The surface this binder covers is mostly helical. Down its middle runs a nonpolar strip of target residues that includes Phe14, Ile17, Leu21, Leu29 and Phe40. Charged target residues flank the strip: Glu6, Arg9, Glu13, Arg19, Asp20 and Glu47. A binder here has two jobs, to cover the greasy strip and to match the charges around it.

The target is a C4-type zinc ribbon domain-containing protein from candidate division WOR-3 bacterium, and the sequence shown may be one domain of it. Zinc ribbons are small folds that typically hold a zinc ion with cysteines.

Target sequence: MNPTLELLRALEEFDMIIRDLQRPDYKKLGFAMGKNVVLFLKSVEEEREKIRKKIDKNLLAEYDRIKKRYGERVVVQVVKDFCGGCYVKLPSGIAARCQNEILTCPHCGRFLYRIK

The binder is a minibinder of 65 residues, with two helices joined by a serine-rich loop. In helix 1, Phe9, Phe12 and Phe16 lie along the nonpolar strip, while Arg10, Arg13 and Arg17 meet target acids. Helix 2 adds Met55 and Phe58 against target Phe40.

Starting binder: QIEPKIEAFREFRRAFRRAIRRKKEIRRRRSSSSSSAEAAERERSTVTSIIEKAMKAFRKVIKAI

Computed backbone of the complex, before any changes:
């Protein structure tokens, strides 16, 4: 897998952890932001910033744009030549190239990866 | 060494979401008030333990990398 694509996948995992721990509706379920959670979030944010500094600024700007639009599932797997985010069939050229290149879905703009 | 970090993040998210789902299930199952206060407290303690274990595992992986 392309190293920059691995960084983008890791960045999204950090972003989702931060979002999940900061959901305001979780207080109604008894989840509280204690000192341990605050310190954990600071540690996650520090690692997030380290990853962002390693990513090409143009790709990072595109990641941020797509994240703002959809909130989640910014970096998605290609499943049987379909985008794992919007489920539209990918052009065969894009589906084949995702293993080696950093590509985005032409329909939704999400970043694509393929494990195999 | 990105793969261990990605897996640690995923494991934390899975544990956290599991704890939240458990909490929602406990709240939904309360059809009568306080009929199982001790069981509810044990469930709450279990949820906290899962989250704390996940946070500890995550910090351990991050320090090693």
């Amino acid at each position: 897998m392309n190293p920059t694509l691995e960084l983008l996948r890791a960045l999204e995992e950090f972003d989702m952890i931060i979002r999940d721990l900061q959901r305001p509706d979780y207080k109604k379920l008894g989840f509280a932001m204690g000192k341990n959670v605050v310190l954990f979030l600071k540690s996650v944010e520090e690692e997030r910033e380290k990853i962002r500094k390693k990513i090409d600024k143009n790709l990072l700007a595109e990641y941020d744009r797509i994240k703002k639009r959809y909130g989640e599932r910014v970096v998605v797997q290609v499943v049987k030549d379909f985008c794992g985010g919007c489920y539209v069939k990918l052009p065969s050229g894009i589906a084949a190239r995702c293993q080696n290149e950093i590509l985005t879905c032409p329909h939704c703009g999400r970043f694509l990866y393929r494990i195999k | 060494q990105i793969e261990p970090k990605i897996e640690a993040f995923r494991e934390f998210r899975r544990a956290f979401r599991r704890a939240i789902r458990r909490k929602k299930e406990i709240r939904r199952r309360r059809s009568s008030s306080s009929s199982s206060a001790e069981a509810a407290e044990r469930e709450r303690s279990t949820v906290t333990s899962i989250i704390e274990k996940a946070m500890k595992a995550f910090r351990k992986v991050i320090k090693a990398i």

Every structure and every outcome below is computed by a prediction model; nothing has been measured in the laboratory. Each round makes one or more swaps in the parent, the best design so far. A variant becomes the new parent only if it is predicted to do better.

## Round 1: Ile6Val and Lys24Val

Together these swaps are predicted to diminish binding, so the parent stays. Both positions are in helix 1. In the parent, Ile6 rests against target Arg9, and Lys24 lies along target Leu29. For the variant, the model gives no placement reliable enough to read contacts from. Valine is smaller than either side chain it replaces, so weaker coverage of Arg9 and Leu29 is a possible reason. The round cannot say which swap matters more.

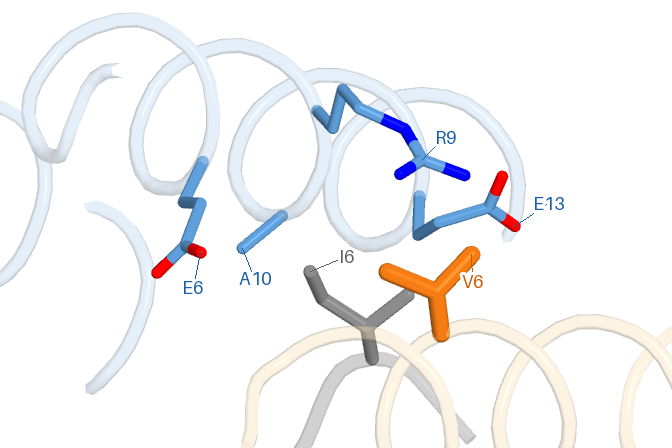
Close-up of Ile6Val, with the old side chain in gray, the new one in orange and target residues Glu6, Arg9, Ala10 and Glu13 in blue. Here and below, any dashes link polar atoms that lie close in one sampled model; the text follows the consensus of the predictions, so the two can differ.

## Round 2: Phe16Leu and Arg59Lys

Predicted affinity holds about level, and the parent is kept. Phe16, in helix 1, touches target Asp20, Leu21, Tyr26 and Phe31. Leu16 keeps the first three and gives up Phe31. In helix 2, Lys59 lies against target Phe40 just as Arg59 does. The near-tie is plausible because leucine, though smaller, is still nonpolar, and lysine keeps arginine's positive charge.

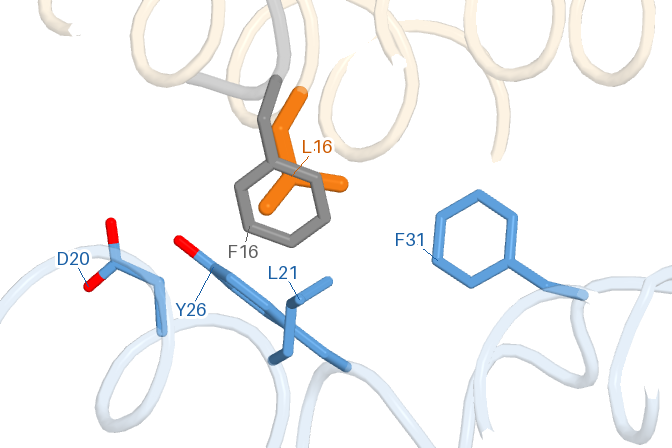
Close-up of Phe16Leu with target residues Asp20, Leu21, Tyr26 and Phe31.

## Round 3: Ile51Met and Phe58Ala

This pair is predicted to boost binding. Both swaps are in helix 2. Residue 51 moves its contact from target Phe31 to target Met33. At position 58, phenylalanine covers target Phe14, Ile17, Phe40 and Val44, whereas alanine keeps only Phe40. Elsewhere, binder Phe16 loses target Phe31, and binder Ile65 gains target Ala10 and Ile51.

Losing a large aromatic side chain looks like a cost, and the contacts do not fully explain the gain. Perhaps the smaller alanine leaves room for the end of the binder to settle closer. Met51 and Ala58 are carried forward in the new parent.

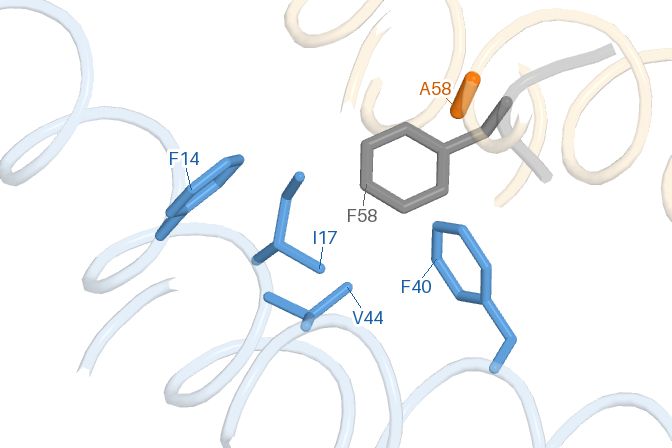
Close-up of Phe58Ala with target residues Phe14, Ile17, Phe40 and Val44.

## Round 4: Ile2Leu and Arg44Gln

Predicted affinity decreases sharply, and the parent stands. Ile2, near the start of helix 1, sits against target Glu6. Arg44, in helix 2, has no lasting contact with the target. The variant's predicted position is too uncertain to show what replaces them. Leucine matches isoleucine in size and polarity, while glutamine drops a positive charge, but the contacts do not account for so large a fall.

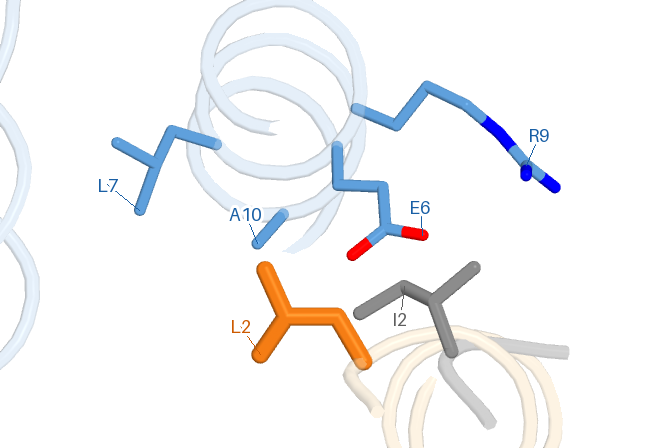
Close-up of Ile2Leu with target residues Glu6, Leu7, Arg9 and Ala10.

## Round 5: Phe12Trp, Ile20Met and Met51Phe

The three swaps together are predicted to diminish binding severely, so none is kept. Phe12 lies in helix 1 against target Ile17, Leu21 and Phe40. Ile20, further along the same helix, covers target Tyr26 and Leu29, and Met51 in helix 2 meets target Met33. The model cannot settle on a dependable arrangement for the variant. Tryptophan is bulkier than phenylalanine and may not fit the space Phe12 fills, though the other two swaps could share the blame.

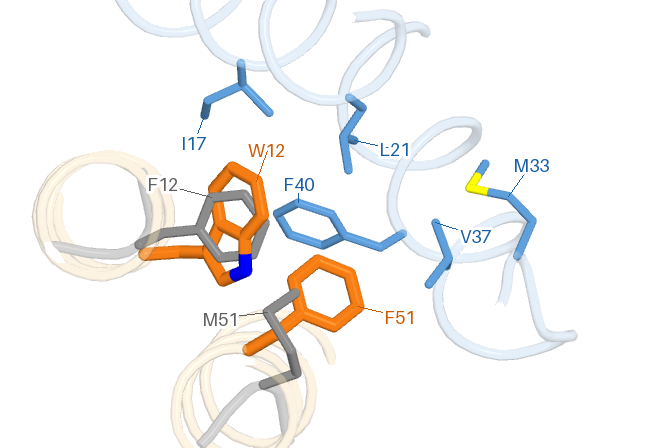
Close-up of Phe12Trp and Met51Phe with target residues Ile17, Leu21, Met33, Val37 and Phe40.

## Round 6: Glu3Gln, Arg13Ala and Lys23Pro

Here predicted affinity drops a long way, and the parent is unchanged. All three residues are in helix 1. Glu3 forms a salt bridge with target Arg9 and touches target Ile115. Arg13 pairs with target Asp20 and lies over Met16 and Ile17, although it also sits near the like charge of target Arg19. Lys23 covers target Leu29.

No reliable pose emerges for the variant. The swaps remove three charges and put a proline, which tends to break helices, into the middle of helix 1; any of these changes could contribute.

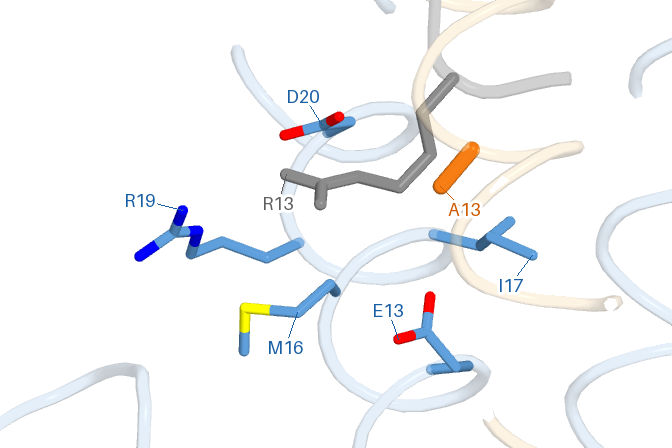
Close-up of Arg13Ala, with the variant laid onto the earlier design's pose and target residues Glu13, Met16, Ile17, Arg19 and Asp20 drawn.

## Round 7: Ile2Leu, Arg10Lys and Ile20Phe

This combination is also predicted to cost a great deal of binding, and it is set aside. Ile2 touches target Glu6. Arg10 makes a salt bridge with target Glu13 while lying close to target Arg9, and Ile20 rests on target Tyr26 and Leu29. Once more the variant cannot be placed with confidence. Lysine keeps the charge at position 10, so the larger phenylalanine crowding Tyr26 and Leu29 is one candidate reason, but the round does not isolate it.

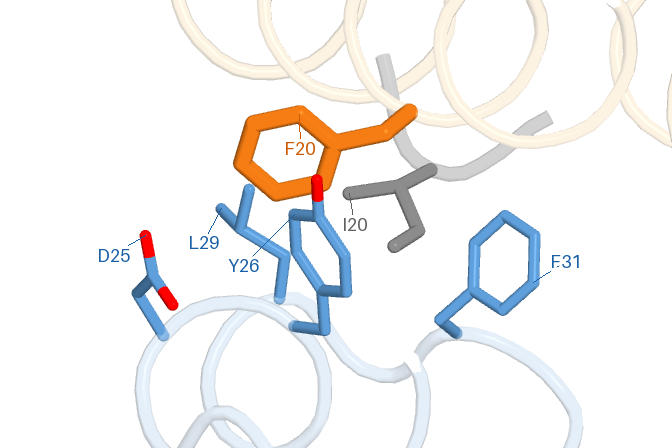
Close-up of Ile20Phe with target residues Asp25, Tyr26, Leu29 and Phe31.

## Round 8: Glu3Arg, Lys24Leu and Arg59Lys

Predicted affinity falls steeply, leaving the parent in place. Glu3 pairs with target Arg9 and touches Ile115. Lys24 forms a salt bridge with target Asp25. The side chain of Arg59 hydrogen-bonds to the backbone of target Asn36 and also covers Phe40. The variant's contacts cannot be read with any certainty. Glu3Arg would set a positive charge against target Arg9, where the parent has an attraction, and that may be part of the loss.

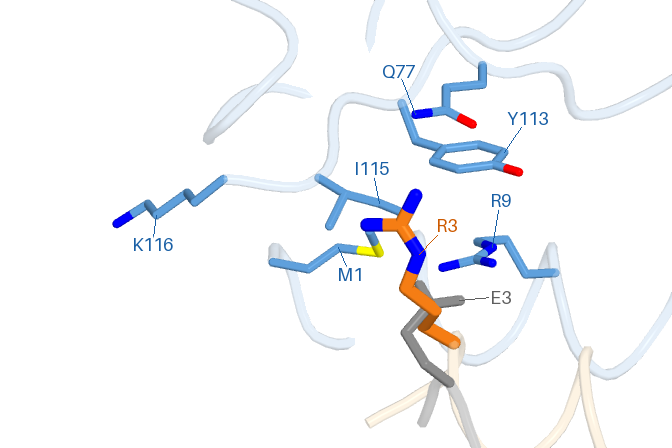
Close-up of Glu3Arg, with the variant laid onto the earlier design's pose and target residues Met1, Arg9, Gln77, Tyr113, Ile115 and Lys116 drawn.

## Round 9: Glu3Arg and Ile62Val

Binding is again predicted to weaken drastically, and neither swap is adopted. Glu3 has the same partners as before, target Arg9 and Ile115. Ile62, near the end of helix 2, lies against target Phe14, Val44 and Glu47. The model is unsure where the variant sits. The reversed charge facing Arg9 is again a likely contributor, while the smaller valine may cover less of Phe14 and Val44.

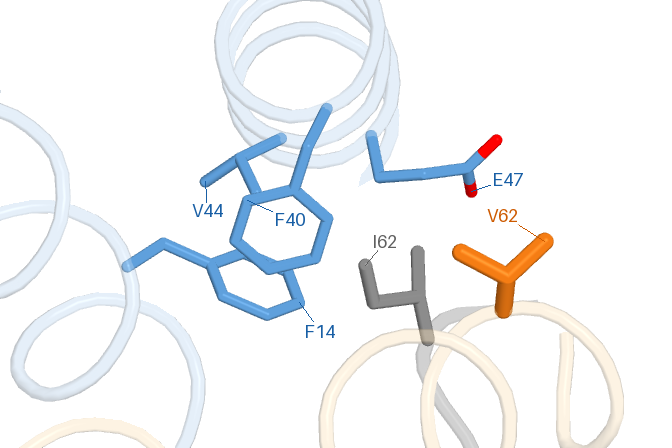
Close-up of Ile62Val, with the variant laid onto the earlier design's pose and target residues Phe14, Phe40, Val44 and Glu47 drawn.

## Round 10: Ile6Val and Ser31Glu

The pair is predicted to do great harm to binding, so the parent remains. In this parent, Ile6 touches both target Arg9 and Glu13. Ser31 is in the loop and has no settled contact with the target. No trustworthy set of contacts exists for the variant. Valine's smaller size could cost coverage at position 6, but the added negative charge in the loop cannot be ruled out as a cause.

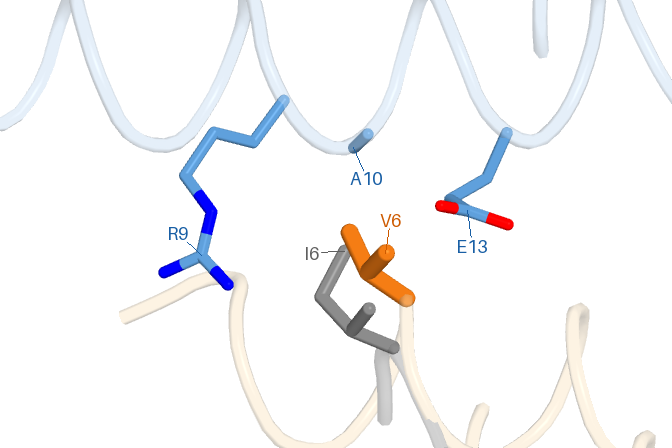
Close-up of Ile6Val, with the variant laid onto the earlier design's pose and target residues Arg9, Ala10 and Glu13 drawn.

## Round 11: Glu3Asp, Ile6Glu and Arg13Gln

Predicted affinity is essentially unchanged, and the parent is retained. The similar result hides a different structure, because the binder is now modelled in another pose. In the parent, Glu3 pairs with target Arg9, Ile6 covers Arg9 and Glu13, and Arg13 pairs with Asp20. In the new pose, none of the three replacements has a lasting target contact. The tie therefore does not show that these side chains can do the old jobs, and the contacts do not explain it.

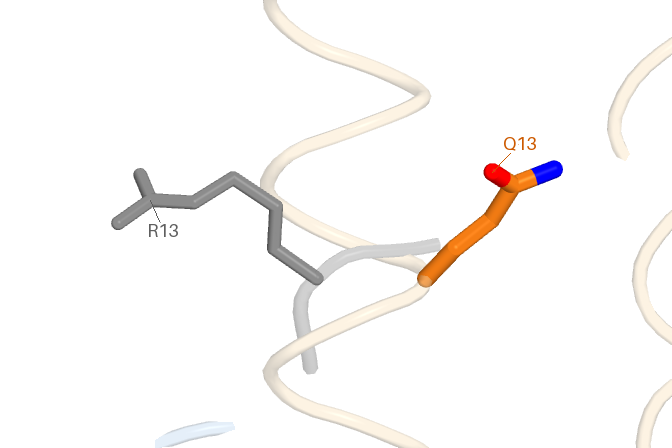
Close-up of Arg13Gln, with the old binder laid onto the new pose and no target residue close enough to be drawn.

## Round 12: Ile20Met, Lys23Leu and Arg59Lys

These swaps are predicted to boost binding, and all three enter the new parent. Position 20 keeps target Tyr26 but trades Leu29 for Phe31. Position 23 keeps Leu29 and adds Phe31. Lys59 still covers target Phe40 but loses the hydrogen bond to the backbone of Asn36. The salt bridge from binder Lys24 to target Asp25 also goes, as does the contact between binder Met51 and target Met33.

The gain thus comes despite some lost polar contacts. A nonpolar leucine in place of charged lysine suits Leu29 and Phe31, which may help, though the three swaps are not separated.

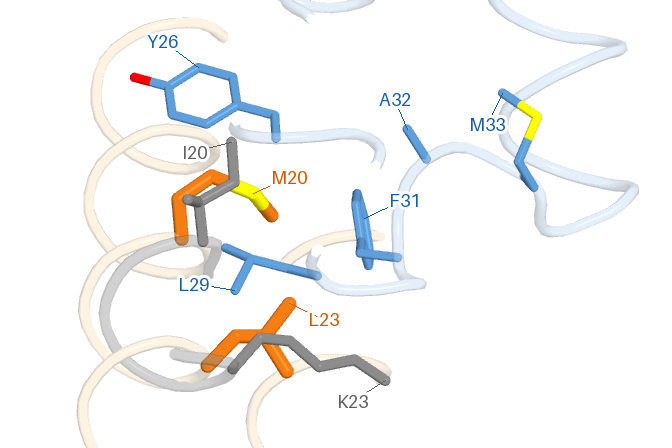
Close-up of Ile20Met and Lys23Leu with target residues Tyr26, Leu29, Phe31, Ala32 and Met33.

## Round 13: Ile2Met, Met51Phe and Glu52Val

Predicted affinity decreases, and the parent holds. Met2 still touches target Glu6, as Ile2 does. Met51 only grazes target Phe31, whereas Phe51 makes a fuller contact with target Met33, which binder Thr48 now reaches too. Glu52 hydrogen-bonds to target Asn36, but Val52 merely brushes it. Binder Ile65 also lets go of target Ala10. Valine's side chain cannot form a hydrogen bond, so the lost link to Asn36 is a reasonable suspect.

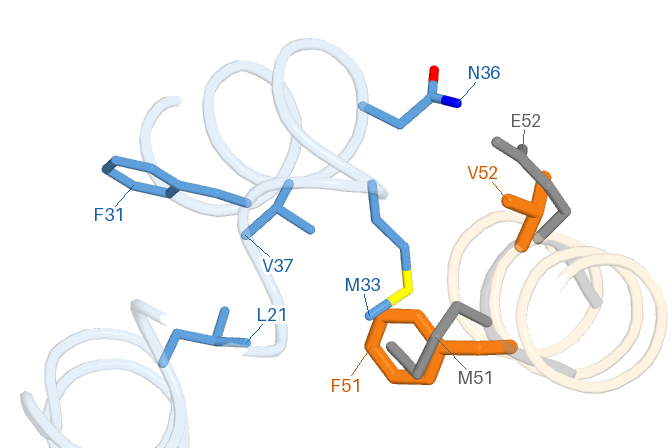
Close-up of Met51Phe and Glu52Val with target residues Leu21, Phe31, Met33, Asn36 and Val37.

## Round 14: Arg27Lys, Glu52Arg and Met55Lys

The trio is predicted to diminish binding strongly, and the parent is kept. Arg27, late in helix 1, lies on target Leu29. Glu52 bonds to target Asn36, and Met55 covers Asn36, Val37 and Phe40. The variant is modelled in a different pose, where none of the three new side chains keeps a lasting contact. A charged lysine is a poor match for Val37 and Phe40, which may help to drive the binder away, but the other swaps cannot be excluded.

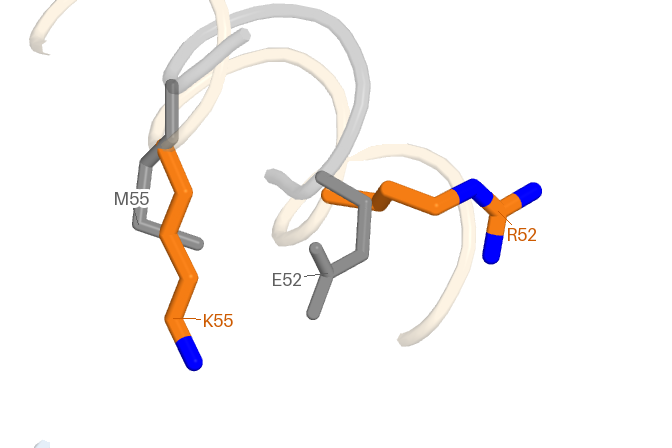
Close-up of Met55Lys and Glu52Arg, with the old binder laid onto the new pose and no target residue close enough to be drawn.

## Round 15: Lys24Glu and Arg27Met

Predicted affinity increases, and both swaps are carried forward in a new parent. Lys24 lies on target Leu29. Glu24 keeps that contact and adds a salt bridge with target Arg23, despite sitting near the like charge of Asp25. Met27 stays on Leu29, as Arg27 did.

Further back in helix 1, Glu7 gains a salt bridge with target Arg9, and Ile6 exchanges Glu13 for Glu6. Glu3 comes near the like charge of Glu6, and Phe12 loses target Ile17 and Leu21. The new attraction between Glu24 and Arg23 may explain part of the gain.

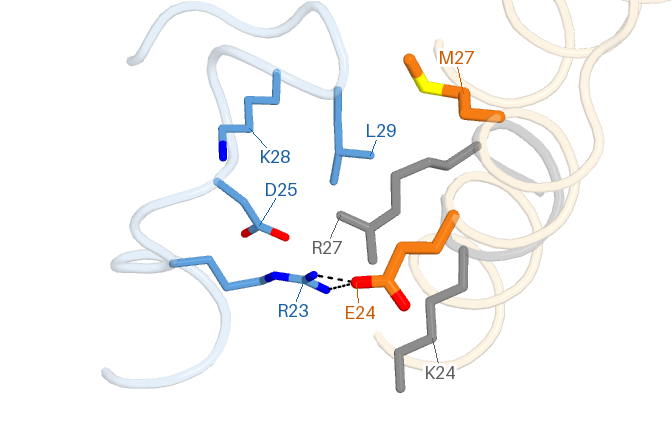
Close-up of Lys24Glu and Arg27Met, with the old binder laid onto the new pose and target residues Arg23, Asp25, Lys28 and Leu29 drawn.

## Round 16: Ile2Ala and Ile6Leu

Binding is predicted to suffer badly, so the parent stays as it is. Ile2 makes only a light contact with target Glu6, while Ile6 lies against Glu6 and Arg9. The variant shifts to another pose, and neither new side chain has a lasting contact there. Alanine is much smaller than isoleucine and may give up what little hold position 2 has. Leucine is the same size as isoleucine, so its part in the loss is harder to judge.

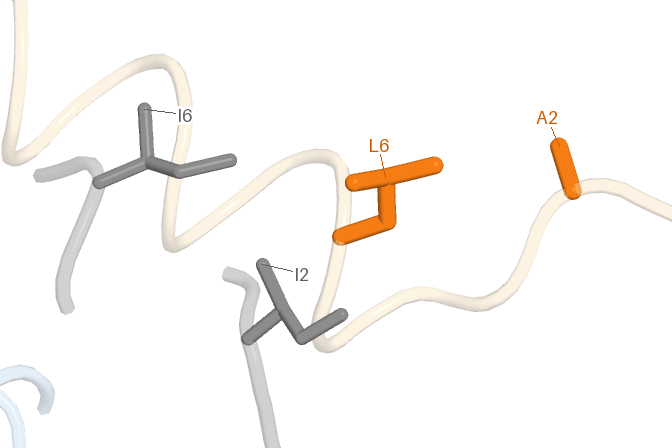
Close-up of Ile6Leu and Ile2Ala, with the old binder laid onto the new pose and no target residue close enough to be drawn.

## Round 17: Ala54Val and Met55Ile

Predicted affinity decreases greatly, and the parent survives. The local contacts would not suggest it. In helix 2, Ala54 just grazes target Ile17, while Val54 meets it more fully, and Ile55 keeps the Val37 and Phe40 contacts of Met55. Farther away, the salt bridge between binder Glu7 and target Arg9 disappears, and Arg13 comes near the like charge of target Arg19. Valine's extra bulk may push the helix slightly out of place, but the contacts do not explain the size of the drop.

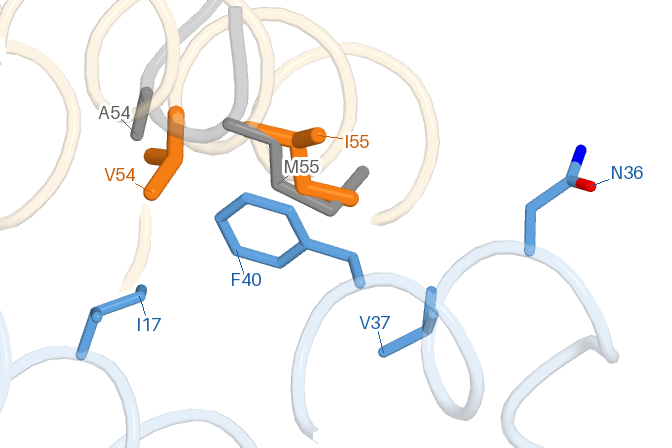
Close-up of Met55Ile and Ala54Val with target residues Ile17, Asn36, Val37 and Phe40.

## Round 18: Arg44Gln, Ala54Val and Ala57Val

This set is predicted to weaken binding severely, and none of it is adopted. In the current parent, the side chain of Arg44 hydrogen-bonds to the backbone of target Leu29 and lies over Gly30 and Phe31. Ala54 brushes target Ile17, and Ala57 has no lasting contact. The model finds no dependable pose for the variant. Glutamine is shorter than arginine and may not reach as far, but the two bulkier valines could matter as much.

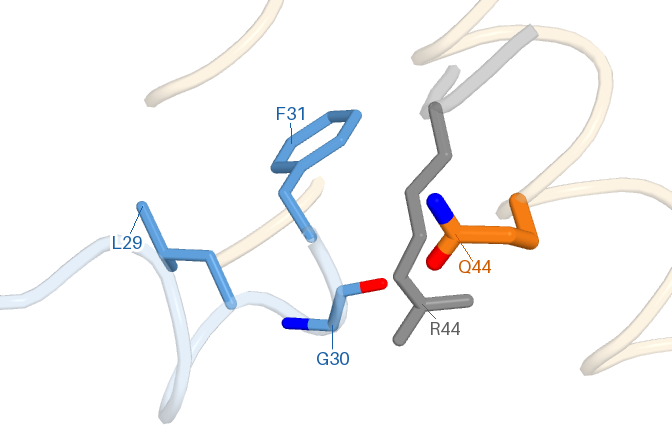
Close-up of Arg44Gln, with the variant laid onto the earlier design's pose and target residues Leu29, Gly30 and Phe31 drawn.

## The best design

The best design is the parent that came out of round 15. It differs from the start by Ile20Met, Lys23Leu, Lys24Glu, Arg27Met, Ile51Met, Phe58Ala and Arg59Lys, and its predicted affinity is far higher.

Final binder: QIEPKIEAFREFRRAFRRAMRRLEEIMRRRSSSSSSAEAAERERSTVTSIMEKAMKAAKKVIKAI

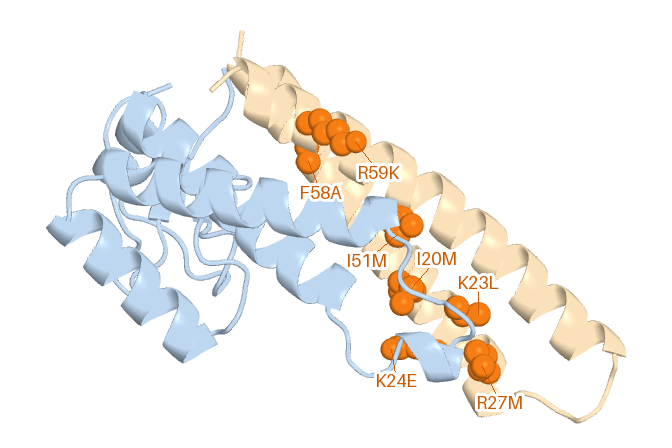
The whole final complex, with the target in pale blue, the binder in pale orange and the side chains that differ from the start shown as orange spheres.

## What this target wants from a binder

The predictions favor nonpolar side chains around target Leu29 and Phe31. Met20, Leu23 and Met27 fill that role, although each arrived with other swaps. Phe9 and Phe16 cover the strip near Ile17 and Leu21, and leucine at 16 appears tolerable. In helix 2, Met55 suits Val37 and Phe40, where lysine and isoleucine both appear in losing sets. Ala58 is enough against Phe40, with a lysine or arginine beside it at 59.

Charge should oppose charge. Glu3 and Glu7 face target Arg9, Arg10 and Arg13 face Glu13 and Asp20, and Glu24 faces Arg23. Arginine at position 3 is best avoided. Arg44 also looks worth keeping, since both sets that replace it with glutamine fall sharply.

Some positions seem to dislike change for less obvious reasons. Every replacement tried at Ile2 is in a losing set, though its contact is slight. At Ile6, valine and leucine both lose, and glutamate breaks even only in a different pose. Position 54 seems to want a small side chain, since valine there loses in both sets that include it. Because nearly every round mixes swaps, these are leanings to test one at a time, not settled rules.